# Side-chain replacements in a nanobody designed against a Bacillus PqqD family protein

A helical lysine stood out in the modelled site on the target, a PqqD family protein from Bacillus. It engaged the CDR3 loop of the starting nanobody through packing, hydrogen bonds and a salt bridge. All structures and outcomes below were computed, and none was confirmed by experiment.

Target sequence: MNITYVKKDSVVFTEVDGEAVLLDTKAGTYFGLDEMGSFVWRQIENKLNADEIIELVKDNYEIDSSQLDIIKNDIGSFLSKLEEKSLVYQGDQK

Starting nanobody: EVQLVESGGGLVQPGGSLRLSCAASGFNLFIVYAIGWVRRAPGKGEELVAYIKPRSGSTWYADSVKGRFTISADISKNTAYLQMNSLRVEDTAVYYCARIFSGFTDDPTFYYWGQGTLVTVSS

Computed backbone of the complex, before any changes:
């Protein structure tokens, strides 16, 4: 339930022409990130778990607590896509 | 309860214009990454038409509508709009307002759909 996603060692965060990008240096693939995607990725690098990431997003964007379920769904979907694209893996629950 | 309610569809001749509205309730447009329009023509799949990121004002348009359609958002009214100009018969579809979350710039996720509003373009 309270999952910590861990970035793969082969994945680096960088900029290309001012656009945030995740590059998998082993697979040779890369994926563009928007502002929210970049914010969430930085929290994964700081080893925050899913609940901590959701709280930081709520605070950073001044989102009302009554809309928390919406944010949970949004962030959960993004985290699942990161795993589906083999950019992260699930770590032990902390 | 989260809802999106579309309005503004109708019958119009080719070359005409329509403005679609999408009223959001149960959430604030300011918190979404993007809100936009998807259309479904008879016998065809879904086509993402346009979206806007309400916080930044950034927009995206499908090639099929660039230069003819304009998307906008009025955060104070919690409403998004699609201005459709120079309408063509191939624009005939049911237009759905959709909440879009996109952490990846080229792989958006669609959440919450309205009931749709029918746009018919015929002479």
């Amino acid at each position: 339930m309270n999952i910590t996603y861990v970035k793969k060692d082969s994945v680096v965060f960088t900029e290309v022409d001012g656009e945030a990008v995740l590059l998998d240096t082993k697979a040779g693939t890369y994926f563009g990130l928007d502002e929210m995607g970049s914010f969430v990725w930085r929290q994964i690098e700081n080893k925050l778990n899913a609940d901590e990431i959701i709280e930081l997003v709520k605070d950073n964007y001044e989102i009302d607590s009554s809309q928390l379920d919406i944010i949970k769904n949004d962030i959960g979907s993004f985290l699942s896509k990161l795993e589906e694209k083999s950019l992260v893996y699930q770590g032990d629950q902390k | 309860e989260v809802q999106l309610v579309e309005s503004g569809g109708g019958l119009v001749q080719p070359g005409g214009s329509l403005r679609l509205s999408c009223a959001a309730s149960g959430f604030n447009l300011f918190i979404v990454y993007a809100i936009g329009w998807v259309r479904r023509a008879p016998g065809k799949g879904e086509e993402l038409v346009a979206y806007i990121k309400p916080r930044s004002g950034s927009t995206w348009y499908a090639d099929s509508v660039k230069g003819r359609f304009t998307i906008s958002a009025d955060i104070s009214k919690n409403t998004a709009y699609l201005q459709m100009n120079s309408l063509r018969v191939e624009d005939t579809a049911v237009y759905y307002c959709a909440r879009i979350f996109s952490g990846f710039t080229d792989d958006p996720t669609f959440y919450y759909w309205g009931q749709g509003t029918l746009v018919t373009v015929s002479s």

Numbering ran sequentially along each chain, without an antibody scheme. All replacements were in the binder, and each mutant was built on the best design so far.

## CDR3 and the surface between target Asp34 and Lys81

In p.Asn28Thr/p.Gly103Phe/p.Phe104Leu, the original Asn28 had grazed target Gln67, Gly103 had formed a backbone hydrogen bond with target Asp34, and Phe104 had occupied a target pocket lined by Phe31, Leu33, Phe78, Lys81, Leu82, Lys85 and Leu87. The mutant scored below the starting design. It could not be placed reliably, leaving the cause open.

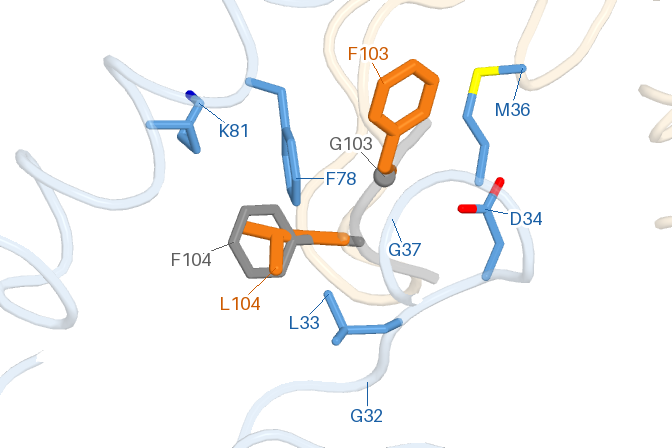
Replacements p.Phe104Leu/p.Gly103Phe near target Asp34, Phe78 and Lys81, with old side chains gray, new ones orange and target residues blue. Dashes in these pictures mark polar contacts in a single prediction; the text counts only contacts that most of the models share.

Mutant p.Gly26Ser/p.Phe101Met/p.Thr105Ser/p.Asp107Lys altered a peripheral glycine and much of CDR3. Phe101 had touched target Met36, Asp74 and Phe78, Thr105 had lain along target Gly32 to Asp34, and Asp107 had paired with target Lys81 and Lys85. Predicted binding was weaker. No dependable pose emerged, although repulsion between Lys107 and the target lysines was plausible.

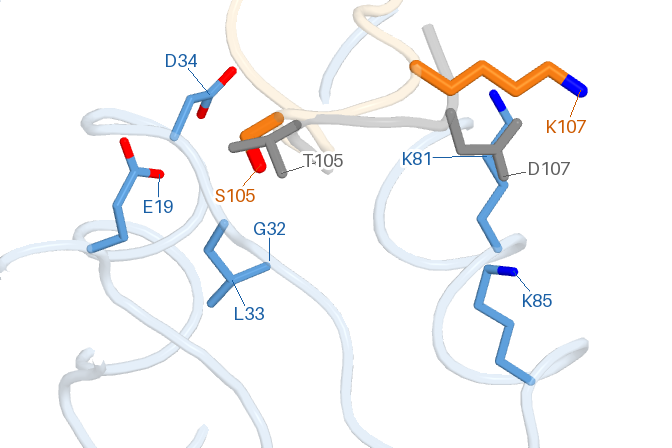
Replacements p.Thr105Ser/p.Asp107Lys beside target Gly32, Lys81 and Lys85.

Before p.Arg55Trp/p.Phe101Asn/p.Ser102Arg, Arg55 had rested on target Tyr61, Phe101 had met target Met36, Asp74 and Phe78, and Ser102 had brushed target Asp34. The modelled interface deteriorated. The geometry was too uncertain to implicate any one replacement.

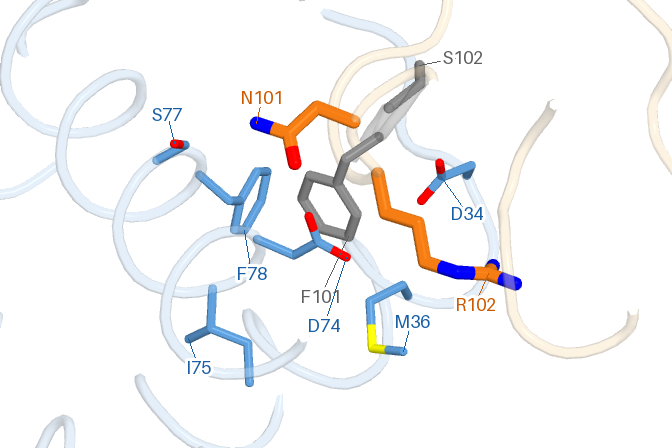
Replacements p.Phe101Asn/p.Ser102Arg with target Asp34, Met36, Asp74 and Phe78.

In p.Val32Ile/p.Ser102Pro/p.Thr105Lys, Val32 had lacked a stable partner, Ser102 had skimmed target Asp34, and Thr105 had bonded backbone to backbone with target Gly32. Predicted binding was much stronger, and all three replacements were carried forward. Ile32 reached target Met36 and Tyr61, Pro102 rested on target Asp34, and Lys105 kept the backbone bond while adding a salt bridge to target Glu19. Nonpolar packing, a stiffer loop and charge pairing may each have contributed.

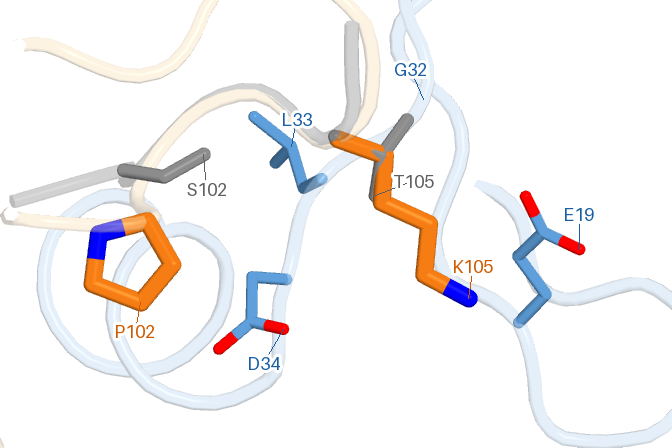
Replacements p.Thr105Lys/p.Ser102Pro alongside target Glu19, Gly32, Leu33 and Asp34.

## The surroundings of target Phe78

The single replacement p.Gly103Tyr added a ring where glycine had offered only its backbone to target Asp34. It was predicted to diminish binding sharply. Tyr103 kept that bond and touched target Met36, Gly37 and Phe78, but binder Ile32 lost target Met36 and Tyr61, and binder Tyr33 switched its hydrogen bond from target Asp74 to Asp34. The ring may have crowded a surface already covered by binder Phe101.

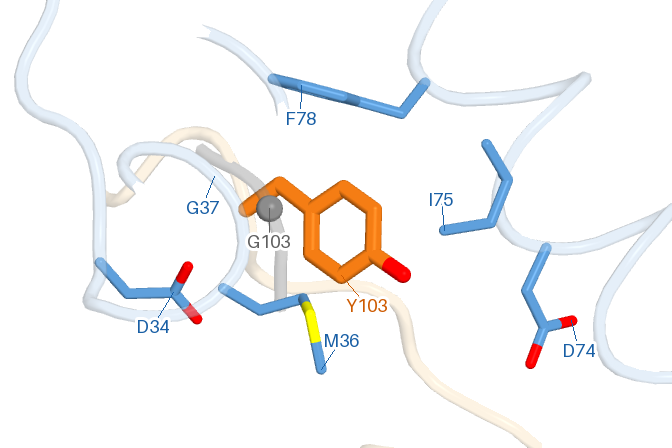
Replacement p.Gly103Tyr near target Asp34, Met36, Gly37 and Phe78.

With p.Phe104Leu, the ring in the target pocket between Phe31 and Phe78 gave way to a smaller aliphatic group. The mutant scored far below the best design so far. Leu104 retained target Phe78, Lys81 and Leu82 but lost Phe31, Leu33, Lys85 and Leu87, suggesting that it underfilled the pocket in this loop arrangement.

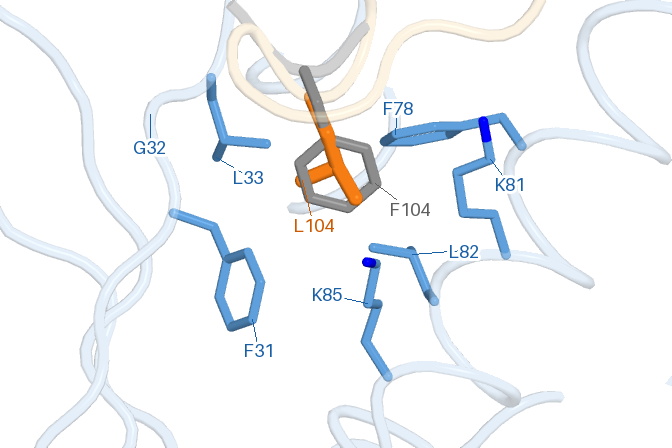
Replacement p.Phe104Leu among target Phe31, Leu33, Phe78 and Leu82.

Mutant p.Phe30Leu/p.Phe104Leu/p.Thr109Glu changed the same pocket residue together with Phe30, which had no persistent contact, and Thr109, which had hydrogen-bonded to target Lys81. The modelled interface deteriorated severely. No trustworthy pose was obtained, but the result was consistent with that of Leu104 alone.

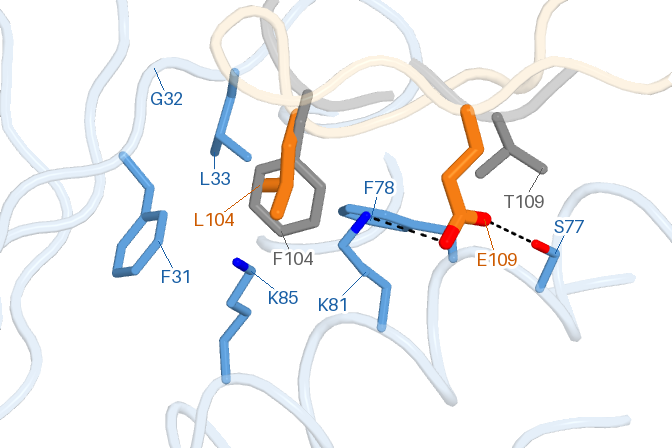
Replacements p.Phe104Leu/p.Thr109Glu with target Phe31, Ser77, Phe78 and Lys81.

In p.Lys105Val/p.Asp107Glu/p.Pro108Gln, Lys105 had paired with target Glu19 and Asp107 with target Lys81 and Lys85, while Pro108 had scarcely reached Lys81. The combination was expected to reduce affinity greatly. Its placement was unresolved, although valine could not have preserved the salt bridge, and removing proline may have loosened the loop.

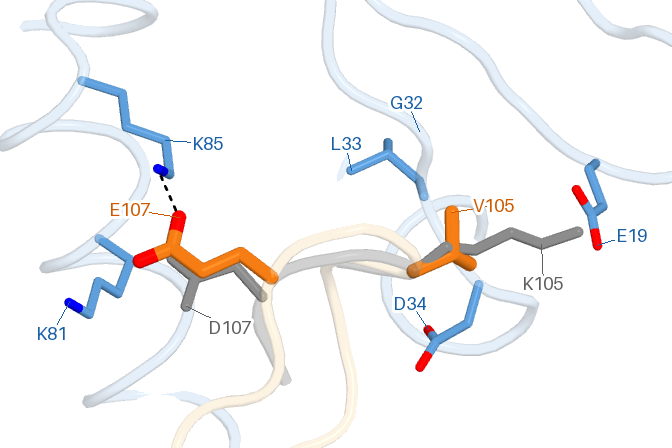
Replacements p.Lys105Val/p.Asp107Glu near target Glu19, Lys81 and Lys85.

Mutant p.Tyr33Gly/p.Gly103Met/p.Phe104Leu/p.Lys105Ile involved Tyr33, which had touched target Ile70 and Asp74, and the CDR3 residues facing target Asp34, the pocket and Glu19. Predicted binding was weaker. Gly33 made no lasting contact, Leu104 touched less of the pocket, and Ile105 lacked the salt bridge. Met103 reached target Met36 and Phe78 as binder Phe101 lost both, suggesting competition for that surface.

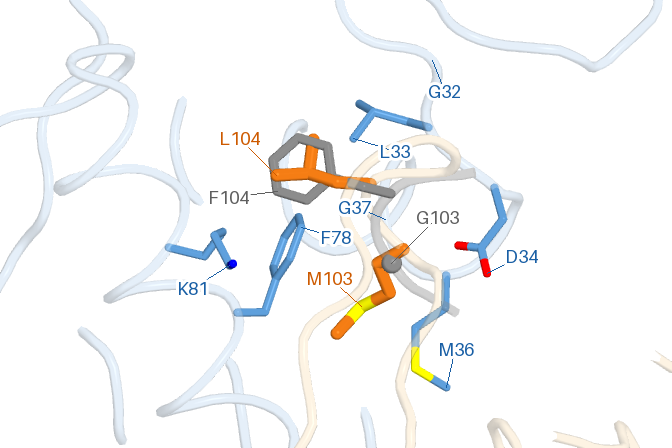
Replacements p.Phe104Leu/p.Gly103Met beside target Asp34, Met36, Phe78 and Lys81.

Before p.Tyr33Phe/p.Phe101Thr/p.Gly103Tyr, Tyr33 had hydrogen-bonded to target Asp74, Phe101 had covered target Met36, Asp74, Ile75 and Phe78, and Gly103 had bonded to target Asp34. The mutant scored about level with the best design so far and was not retained. Phe33 lost the hydrogen bond, Thr101 touched only Asp74, and Tyr103 covered target Met36, Gly37, Asp74 and Phe78. Because Tyr103 alone had been costly, its companions evidently compensated, perhaps because threonine made room.

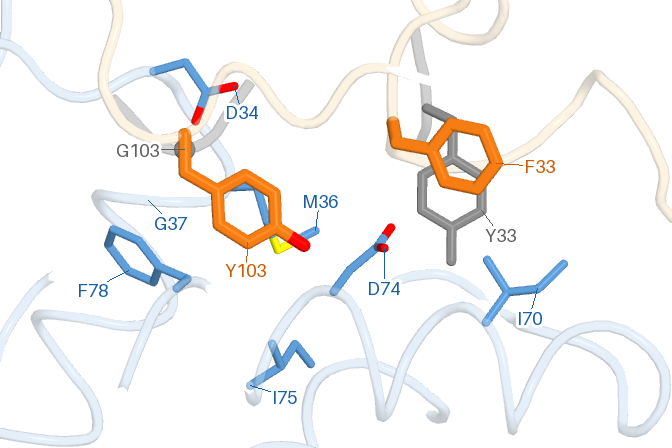
Replacements p.Gly103Tyr/p.Tyr33Phe with target Met36, Ile70, Asp74 and Phe78.

In p.Asn28Thr/p.Gly103Phe/p.Lys105Ile, the outgoing residues had respectively grazed target Gln67, bonded to Asp34 and paired with Glu19. The modelled interface deteriorated markedly. Thr28 gained a backbone hydrogen bond to Gln67, but the salt bridge disappeared, and Phe103 met target Phe78 while binder Phe101 lost it. Crowding and the missing charge were both possible causes.

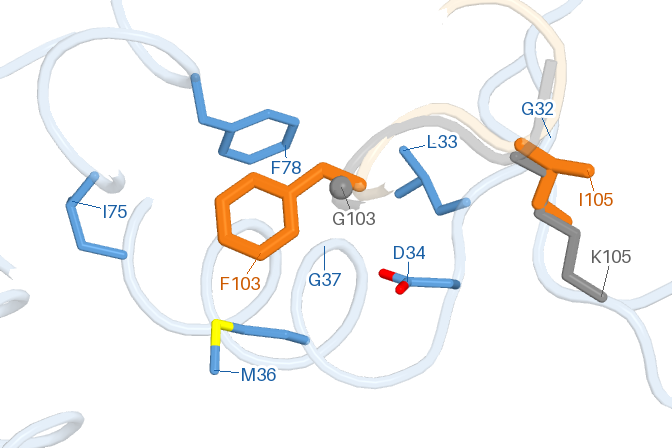
Replacements p.Gly103Phe/p.Lys105Ile near target Gly32, Asp34, Met36 and Phe78.

## The helical face from target Gln67 to Lys85

Replacement p.Thr109Glu exchanged a hydrogen-bond partner of target Lys81 for a longer, acidic residue. Predicted binding was far weaker. No reliable geometry was available to explain this, although glutamate may have fitted poorly where binder Asp107 already paired with that lysine.

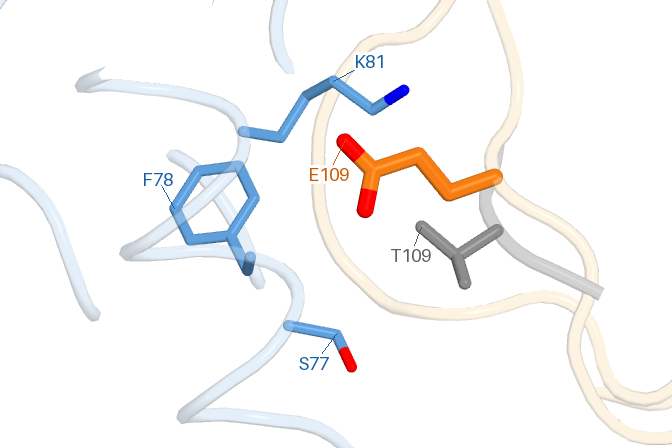
Replacement p.Thr109Glu beside target Ser77, Phe78 and Lys81.

For p.Ile32Tyr/p.Phe101Ile/p.Pro102His, Ile32 had lain against target Met36 and Tyr61, Phe101 between target Met36 and the helical face, and Pro102 against target Asp34. The mutant scored far below the best design so far. Its pose was uncertain, so a penalty from added bulk at binder positions 32 and 102 remained conjecture.

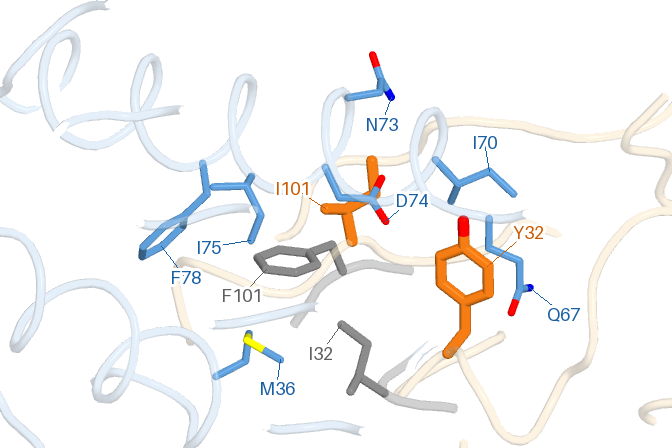
Replacements p.Ile32Tyr/p.Phe101Ile laid onto the earlier design's pose, with target Met36, Asp74 and Phe78.

Mutant p.Ile32Val/p.Phe104Leu/p.Tyr111Asp shortened the side chains that had met target Met36 and Tyr61, filled the pocket and hydrogen-bonded to target Ser77, respectively. It was predicted to diminish binding substantially. Reduced packing was a reasonable inference, though the new contacts could not be assigned.

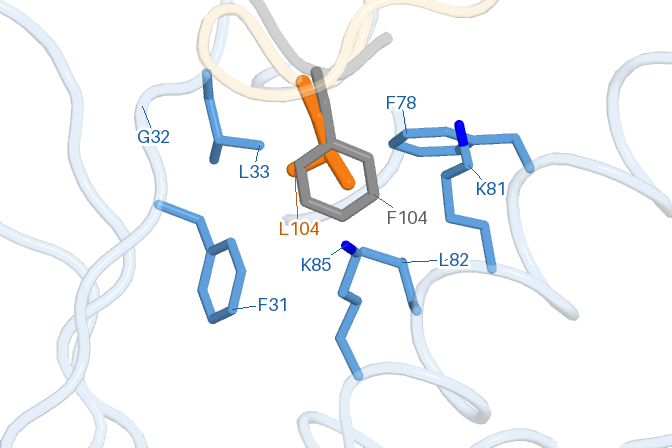
Replacement p.Phe104Leu with target Phe31, Phe78, Lys81 and Leu82.

In p.Asn28Met/p.Tyr33Arg/p.Phe101Tyr/p.Thr109Arg, the original residues had spanned the target's helical face, with Asn28 near Gln67, Tyr33 and Phe101 at Asp74, and Thr109 at Lys81. These replacements were expected to reduce affinity considerably. The complex was poorly defined, but Arg109 might have been repelled by target Lys81.

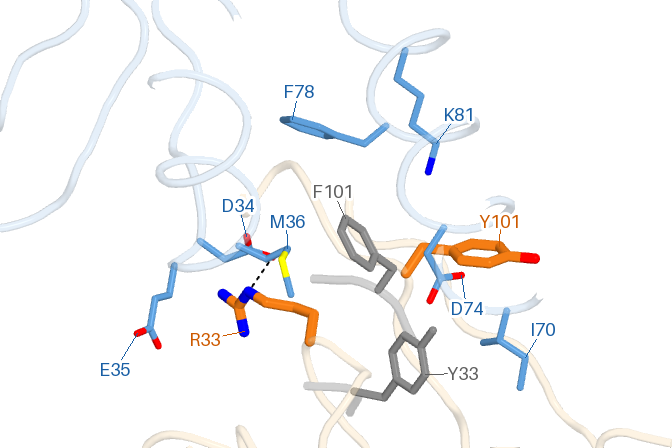
Replacements p.Phe101Tyr/p.Tyr33Arg near target Asp34, Met36, Asp74 and Phe78.

On its own, p.Asn28Thr altered a CDR1 residue that had only brushed target Gln67. It was predicted to boost binding and was carried forward. Thr28 had no consistent target partner, so the contacts did not explain the gain, which accompanying replacements had probably masked in earlier mutants.

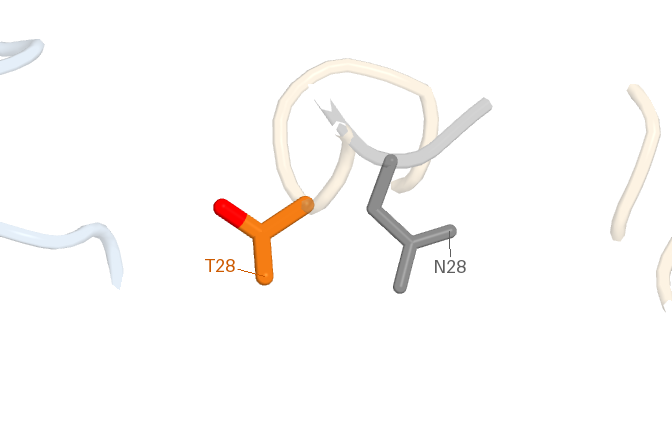
Replacement p.Asn28Thr, with the old binder laid onto the new pose and no target residue close enough to draw.

Before p.Phe30Leu/p.Phe101Thr/p.Gly103Tyr/p.Phe104Leu, Phe30 had lacked stable contacts, Phe101 had covered target Met36, Asp74, Ile75 and Phe78, Gly103 had bonded to target Asp34, and Phe104 had filled the pocket. The modelled interface improved, and all four replacements were kept. In a shifted pose, Thr101 touched Asp74, while Tyr103 kept the backbone bond and covered Met36, Asp74 and Phe78. Leu104 reached target Phe31, Phe78, Lys81, Leu82 and Lys85, and Leu30 remained unengaged. Binder Tyr33 gained a hydrogen bond to target Asp34, whereas binder Ile32 lost Met36. Moving the ring from position 101 to 103 may have let leucine sit better, although no replacement could be credited separately.

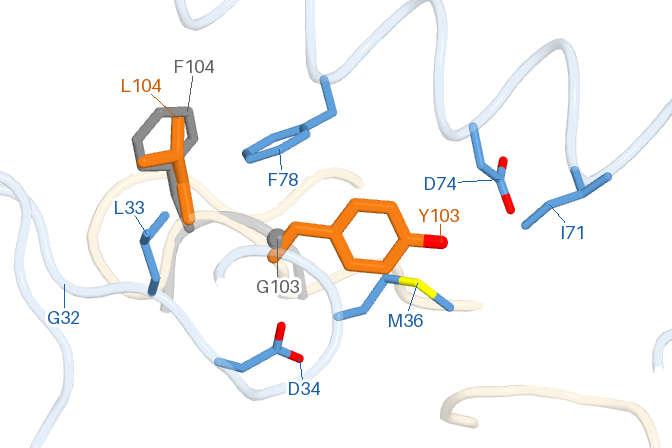
Replacements p.Phe104Leu/p.Gly103Tyr among target Asp34, Met36, Asp74 and Phe78.

## The interface as a whole

That mutant was the best overall, scoring far above the starting design with a confidently modelled interface. It carried p.Asn28Thr/p.Phe30Leu/p.Val32Ile/p.Phe101Thr/p.Ser102Pro/p.Gly103Tyr/p.Phe104Leu/p.Thr105Lys.

Final nanobody: EVQLVESGGGLVQPGGSLRLSCAASGFTLLIIYAIGWVRRAPGKGEELVAYIKPRSGSTWYADSVKGRFTISADISKNTAYLQMNSLRVEDTAVYYCARITPYLKDDPTFYYWGQGTLVTVSS

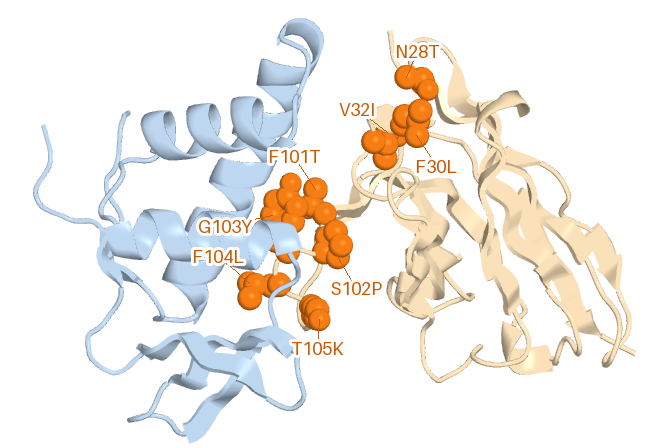
The whole final complex, with the target pale blue, the binder pale orange and side chains that differ from the start as orange spheres.

The predictions favored an interface carried by CDR3, with the backbone of binder positions 103 and 105 bonded to target Asp34 and Gly32. Complementary charges surrounded this core: binder Lys105 met target Glu19, Asp107 met Lys81 and Lys85, Arg99 met Asp74, and Lys53 of CDR2 met Asp34 and Glu35. Binder Tyr33, Thr109 and Tyr111 supplied hydrogen bonds. Thr28 was favored on its own, whereas Ile32, Pro102 and Lys105 were supported as a group.

The target surface at Met36 and Phe78 appeared to suit a single aromatic ring, from binder position 101 or 103, and the adjacent pocket held a hydrophobic residue at 104. The predictions disfavored a bulky residue at 103 alongside Phe101, glutamate at 109, and the combinations that gave up Lys105 or Asp107. Tyr103 and Leu104 were each strongly disfavored alone, and were favored only when introduced together with Thr101 and Leu30.